The starting design is a 90-residue helical minibinder, set against a thioesterase domain-containing protein from Actinomycetes.

Starting binder: SEEEEDEIISELADQALEIIENALAADKGEVDKKEMERKIKSLARYFKEPYNLNDKQAEKFAKKFMPKAMKAWKEHNKRMKKLEEESEEN

Target: MSSDVVDDGDLRARADAALLVGLQHALGAELIDTDDPTAGVRFPVRGLAVTPAGTLHAGALNAVIELAGYLAVAPTLGPGEHAVTHAISTQFVRAAPRDVWVLVYGELVKRGRGVAFVTATAVLSDSPSTVIATSQVTKSVIVAPIGNGAG

Predicted starting complex, target first:
Amino acid sequence: MSSDVVDDGDLRARADAALLVGLQHALGAELIDTDDPTAGVRFPVRGLAVTPAGTLHAGALNAVIELAGYLAVAPTLGPGEHAVTHAISTQFVRAAPRDVWVLVYGELVKRGRGVAFVTATAVLSDSPSTVIATSQVTKSVIVAPIGNGAG
Amino acid sequence: SEEEEDEIISELADQALEIIENALAADKGEVDKKEMERKIKSLARYFKEPYNLNDKQAEKFAKKFMPKAMKAWKEHNKRMKKLEEESEEN
């Protein structure tokens, strides 16, 4: 039977893997605090993140919100568990101009047996009291079918 | 069966390799070797615990994944270096 204990090395491996996913990587997402992945991520409003209006693409922001939501849940995931997104509900309350950095962090509200609830917040890096989005993220926790001698 | 396990592990290694290849495709310059080795090791560790691989399965995974990931990195850096040299000649 696999251990349910999560250590710092496993949390960091999950965070590194999530940051390597092509969309997050292409957006330039990086940990705010490399010693604590749950502190969230930051990314620049550049490239794929920019709309024709010169502001942050809401869909790009939602991708980073999803990432921050995962990072908030990750410490609660045991061996063989994966978190997949069930729902994201975001209010985009302010535009962010090109070339600024945005901080995105999640706070775990509740980890249930098969579901986790997160509130996420996006703010301007240079003015963290300036909220650009608030979100509720629901993650479904599923168990991977592969494992010890599965045939 | 061993054949089913081998296919699953090979499929996971292909998934891990695709993650590396997609990340490299988004990189616009050469990637440092030690940084890439760290990312590859982190990804290999990620595929062990969440997919509940035992030590033998993880070793088989790493033998399939890591050499291919290093090859992809080397090819990326070679391409980036050649593009940089071509830019400087103009």

Structures and outcomes alike are computed rather than measured, with each change in binding judged from the variant's predicted interface.

The binder's helix 2 runs along a target helix, from L20 past D16 and A13 to D10, and ends against target P79, G80 and H82. Its helix 1 meets target I146 near one end and target L20, H25 and A26 near the other. Each design is built from the current lead and compared with it, beginning with this starting binder.

The first swap is P50A. Binder P50, near the end of helix 2, rests on target R14, and its backbone hydrogen-bonds to target G80 and H82. Following P50A, the binder is predicted to bind far more tightly, and this design becomes the current lead. A50 keeps only the bond to H82, so the contacts do not explain the gain. Proline lacks the amide hydrogen that helical bonding needs, and alanine may let this turn settle with less strain.

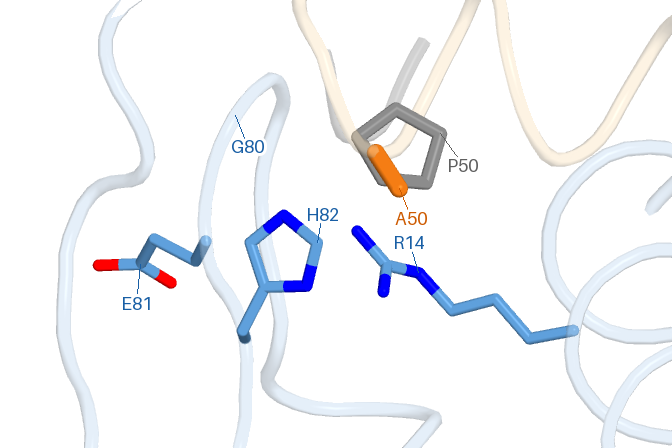
P50A beside target R14, G80 and H82, with the old side chain gray, the new one orange and target residues blue. In every panel, a dashed line is a polar contact in that particular model; the text follows the consensus of the predictions, so the two can differ.

The next design carries Y46V. Binder Y46, on helix 2, lies across target A13, R14 and A17. The swap badly hurts predicted binding. Valine touches the same residues, and binder S42 picks up target A13, but binder E49 stops packing against target D10 and P79, and binder N52 also leaves P79. A short, branched side chain probably fills this space poorly and shifts the end of the helix.

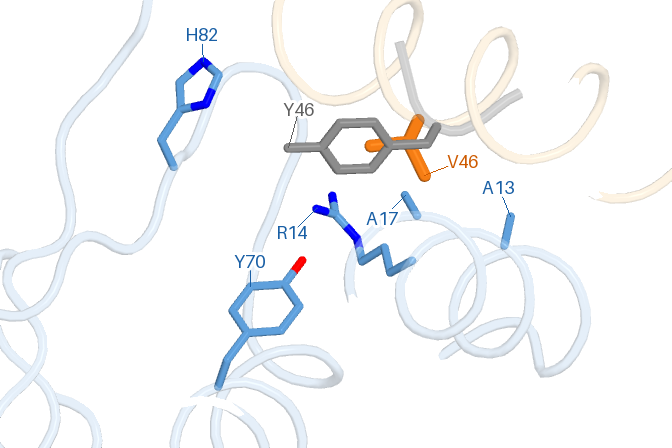
Y46V with target A13, R14, A17, Y70 and H82.

E11R reverses a charge on helix 1, where binder E11 has no consistent contact with the target. Against the current lead, the computed outcome is about flat, and the swap is set aside. The arginine finds no stable partner either, which likely explains the indifference.

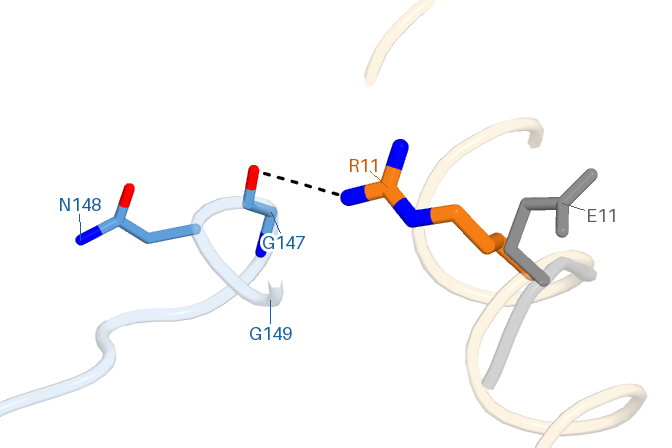
E11R with target G147, N148 and G149.

S42Q, N52T and L53F come together. Binder S42, on helix 2, hydrogen-bonds to target D16, while N52 and L53 in the following loop touch target P79 and I146, respectively. This variant is expected to bind far less strongly than the current lead. It cannot be placed reliably on the target, so its contacts are unknown, and no single swap can be blamed.

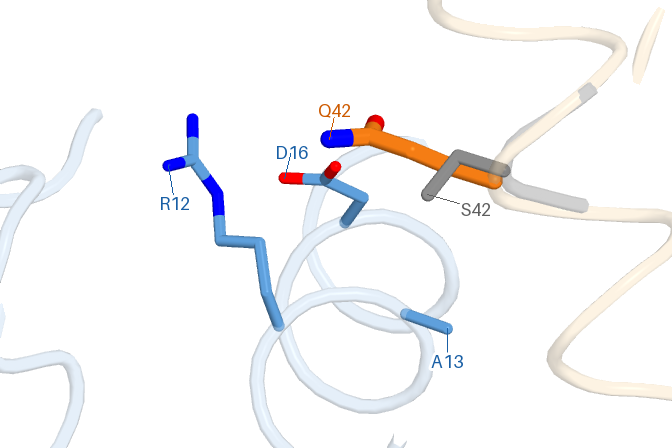
S42Q near target R12, A13 and D16, with the variant overlaid on the earlier design's pose.

R45N changes a helix 2 arginine that lies against target G9 and A13 and forms a salt bridge with target D10. Following the swap, modelled binding is much weaker. Asparagine only grazes A13. Being short and neutral, it apparently supplies neither the reach nor the charge that suits this acidic spot.

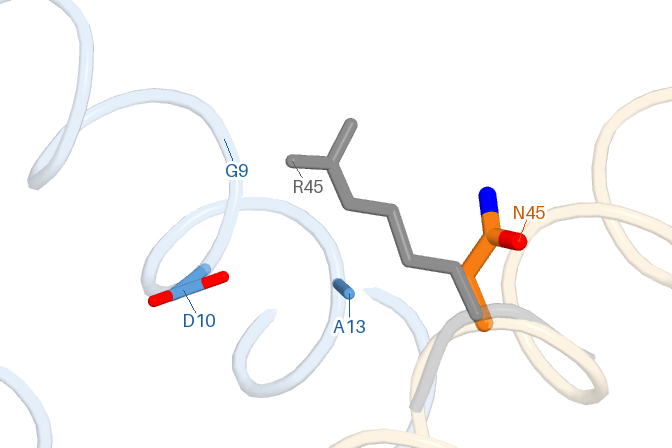
R45N with target G9, D10 and A13.

R45H replaces the same arginine, with its packing and its bridge to target D10. The change hurts predicted binding, though by less than asparagine does. Histidine still covers target G9 and A13, and it hydrogen-bonds to D10. The two designs suggest that packing and a polar bond recover part of arginine's contribution, with the charged pair doing better.

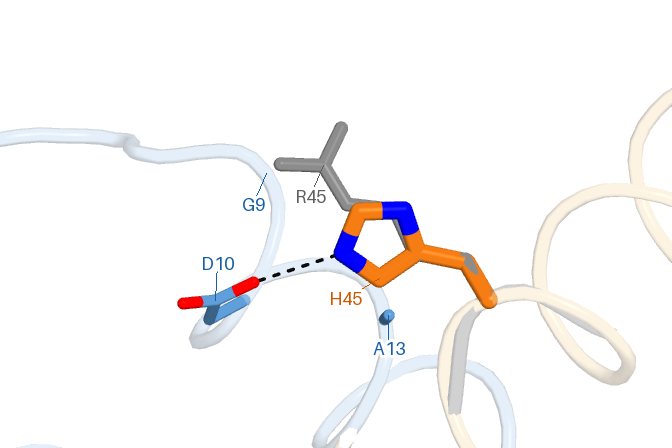
R45H beside target G9, D10 and A13.

Y46M puts a flexible side chain where the binder's tyrosine spans target A13, R14 and A17. The computed outcome is strongly negative relative to the current lead. Methionine reaches the same residues, and binder A50 gains a backbone hydrogen bond with target G80, so the contacts offer little explanation. Taken with valine, this suggests that tyrosine's broad ring or its hydroxyl gives a fit that hydrophobicity alone cannot.

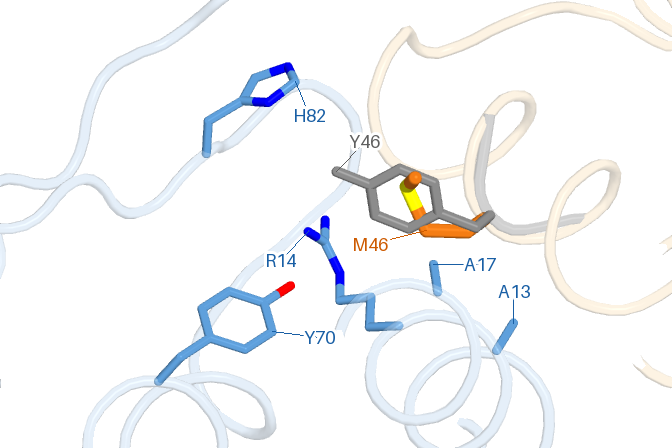
Y46M among target A13, R14, A17, Y70 and H82.

The next design combines E11R, K39R and E49V. Binder E11 has no regular partner, and K39, on helix 2, leans on target L20. Binder E49 touches target D10 and P79, forms a salt bridge with target R14 and bonds backbone to backbone with target G80. The variant is predicted to bind more strongly and becomes the current lead, carrying all three swaps along with P50A.

R11 still has no partner, R39 stays on L20, and binder L43 now reaches L20 too. V49 gives up R14 and P79 but keeps the D10 contact and the G80 bond. Removing a negative charge beside D10 may outweigh the lost bridge. E11R alone is neutral, which points toward the other two swaps, but their shares cannot be separated.

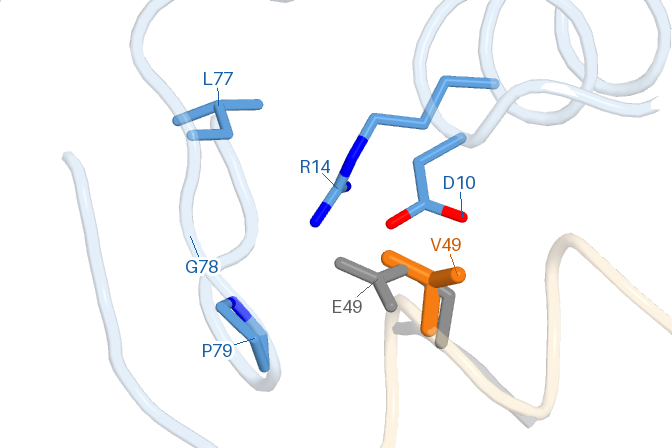
E49V with target D10, R14 and P79.

I8M alters a helix 1 residue that sits against target I146. Following I8M, the binder is expected to bind about as tightly as the current lead, which keeps I8. Methionine touches target I146 and G147, while binder L53 loses I146. The gain and loss may cancel.

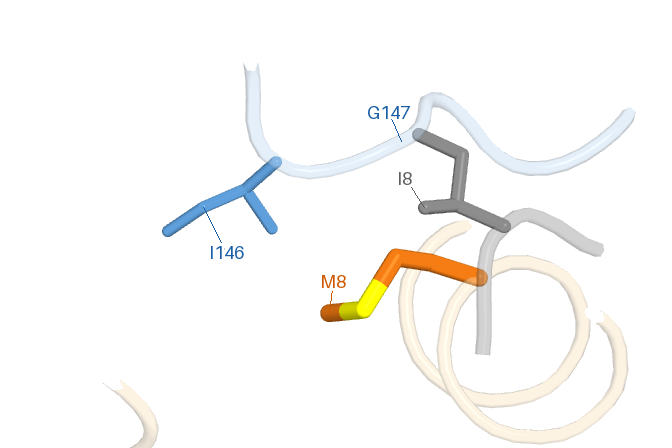
I8M beside target I146 and G147.

L43I moves the branch point of a helix 2 side chain nestled against target A17 and L20. The change is roughly neutral for predicted binding and is not kept. Isoleucine has the same partners, so this nonpolar patch seems to accept either shape.

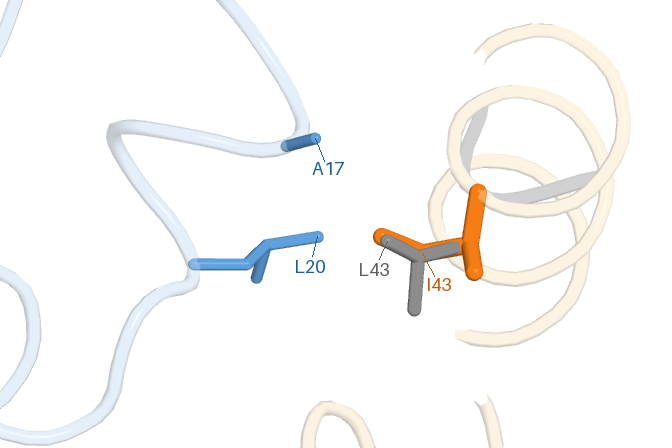
L43I with target A17 and L20.

R39Y places an aromatic ring where the binder's arginine leans on target L20. Compared with the current lead, the computed outcome is negative. Tyrosine also rests on L20, leaving the cause unclear. Lysine and arginine are both flexible and positively charged, and either property may matter here.

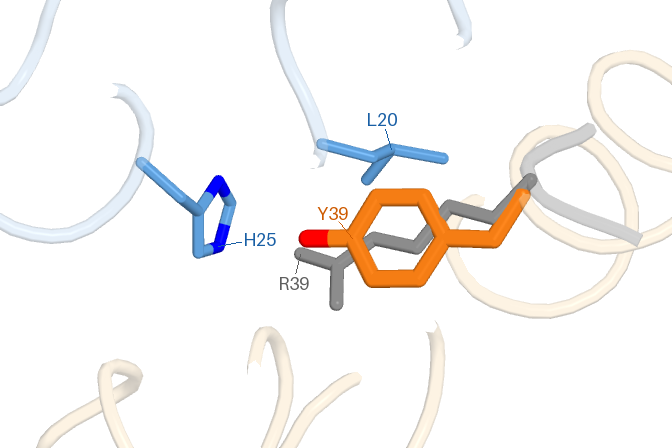
R39Y with target L20 and H25.

A26E adds a charge at the end of helix 1, where binder A26 touches the target's own A26. The variant is modelled as binding about as strongly as the current lead, and alanine stays. Glutamate preserves the contact, and binder R45 gains a hydrogen bond to the backbone of target G9. This edge position probably has room for a longer side chain.

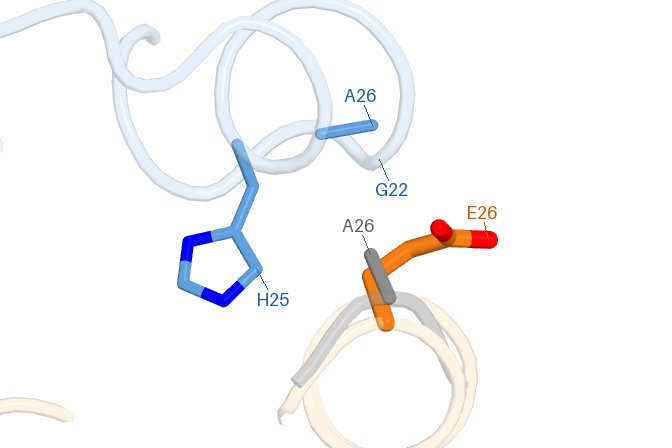
Binder A26E beside target G22, H25 and A26.

A23W, D27Q and A50E alter both ends of the interface. Binder A23, on helix 1, and D27, in the loop after it, both touch and hydrogen-bond to target H25, while A50 bonds through its backbone to target H82. Following these swaps, the binder is predicted to bind far less tightly.

W23 contacts target L20 and H25, Q27 only brushes H25, and E50 adds a salt bridge with target R14 and further contact with H82. Binder I19 gains target V21, but binder A26 and R39 lose their packing. The bulky tryptophan may displace its neighbours, although the combination prevents a firm assignment.

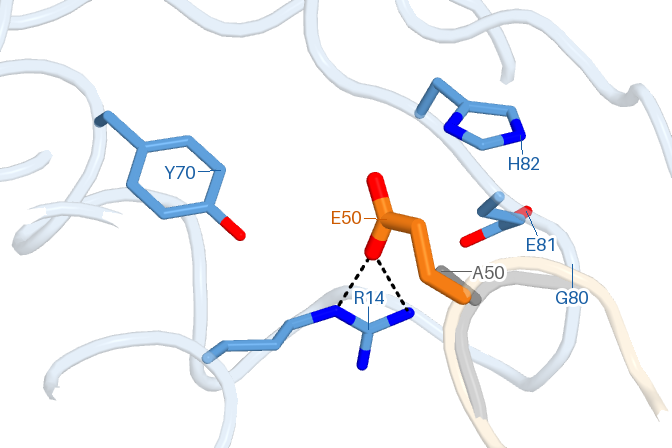
A50E with target R14, Y70, G80 and H82.

R38K shortens a helix 2 side chain that forms a salt bridge with target D16. The change is about neutral for modelled binding, and the current lead keeps arginine. Lysine makes only glancing contact with D16, suggesting that this bridge matters less than the one from binder R45.

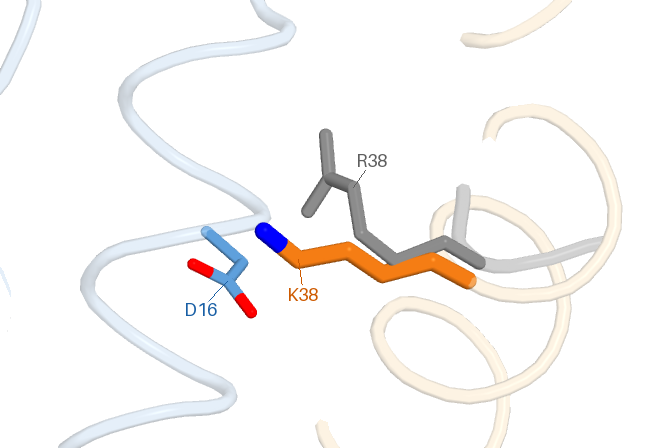
R38K beside target D16.

The next design joins I19T, A23W and R38E. On helix 1, binder I19 rests on target L20 and A23 on target H25, while R38 pairs with target D16. The computed outcome falls far below the current lead. T19 scarcely reaches L20, and E38 has no lasting contact. W23 lies against L20 and H25 and hydrogen-bonds to H25, which binder A26 now touches as well. Lost nonpolar packing, crowding and an acid near D16 are all plausible causes.

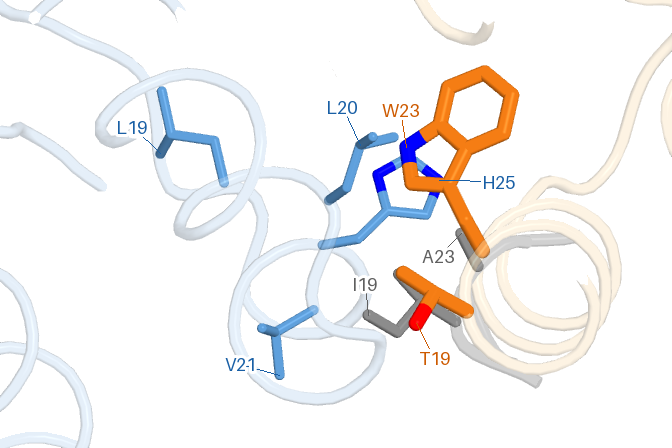
A23W and I19T with target L19, L20, V21 and H25.

E5D, A23L and Y51F are tried together. Binder E5, early in helix 1, grazes target I146, A23 sits against target H25, and Y51, at the end of helix 2, lies on target H82. This variant is expected to bind much less strongly than the current lead. D5 has no stable partner, L23 touches target L20 and H25, and F51 keeps H82 while adding target A144. Binder I19, A26 and D27 all lose packing. These losses surround position 23, again hinting at crowding, though no swap is isolated.

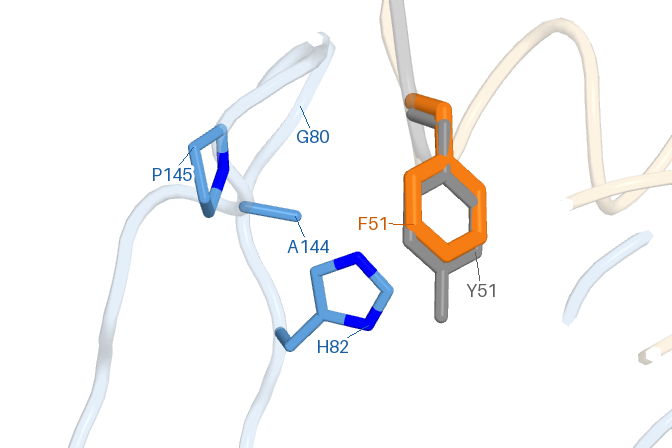
Y51F with target G80, H82, A144 and P145.

S42Y, Y46V and A50N all fall on helix 2. Binder S42 bonds to target D16, Y46 covers target A13, R14 and A17, and A50 bonds to target H82. Following the swaps, predicted binding is far weaker. Y42 spreads over target R12, A13 and D16 without serine's hydrogen bond, and V46 keeps the old partners. N50 adds a bond to R14 and packing against H82, and binder Y51 gains target I146. Y46V alone is very costly in an earlier lead, so it may account for much of the drop.

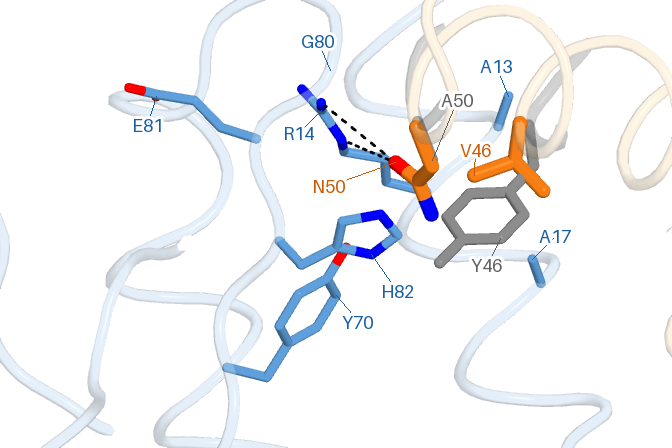
Y46V and A50N with target A13, R14, A17, G80 and H82.

Another design combines L12P, S42R and A50L. Binder L12, on helix 1, lightly touches target I146, while S42 and A50 hydrogen-bond to target D16 and H82, respectively. The changes greatly hurt predicted binding. P12 makes no consistent contact. R42 forms a salt bridge with D16 but sits near the positive charge of target R12. L50 touches H82 without the backbone bond, and binder Y51 and L53 lose their packing. A proline within a helix, charge repulsion and a disturbed end of helix 2 could each contribute.

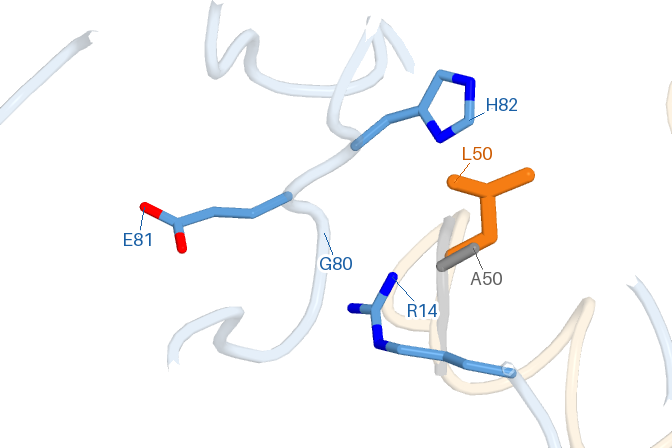
A50L beside target R14, G80, E81 and H82.

The best design overall carries E11R, K39R, E49V and P50A. It is predicted to bind far more tightly than the start, and its interface is modelled with confidence.

Final binder: SEEEEDEIISRLADQALEIIENALAADKGEVDKKEMERRIKSLARYFKVAYNLNDKQAEKFAKKFMPKAMKAWKEHNKRMKKLEEESEEN

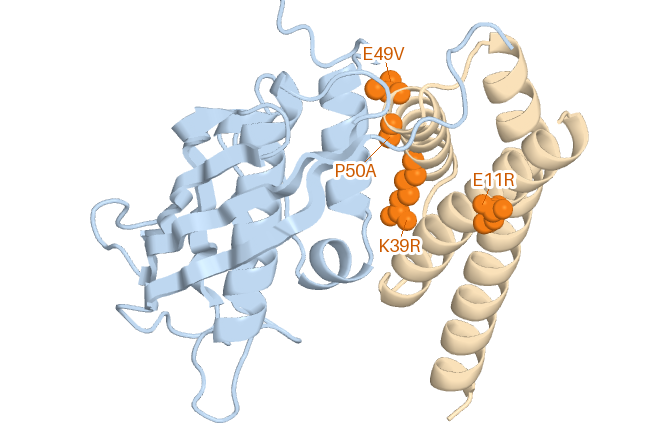
The final complex, with the target pale blue, the binder pale orange and side chains that differ from the start as orange spheres.

Against this target, the predictions favor a binder anchored through helix 2. They prefer tyrosine at binder position 46, over target A13, R14 and A17, and a long, positive arginine at 45, paired with target D10. Alanine at 50 does far better than proline and keeps the backbone bond to target H82. Neutral valine at 49 and arginine at 39 are favored as part of a combination. Small residues look safest at binder positions 23 and 42, facing target H25 and D16, though larger ones appear only alongside other swaps.

Nonpolar side chains at binder positions 8, 19, 43 and 53 cover target A17, L20 and I146, and positions 8, 11, 26, 38 and 43 each tolerate the single swap tried. The predictions argue against valine or methionine at 46, shorter side chains at 45, tyrosine at 39 and proline in the contact helices. They also caution against adding bulk for the sake of new contacts when neighbouring residues lose theirs.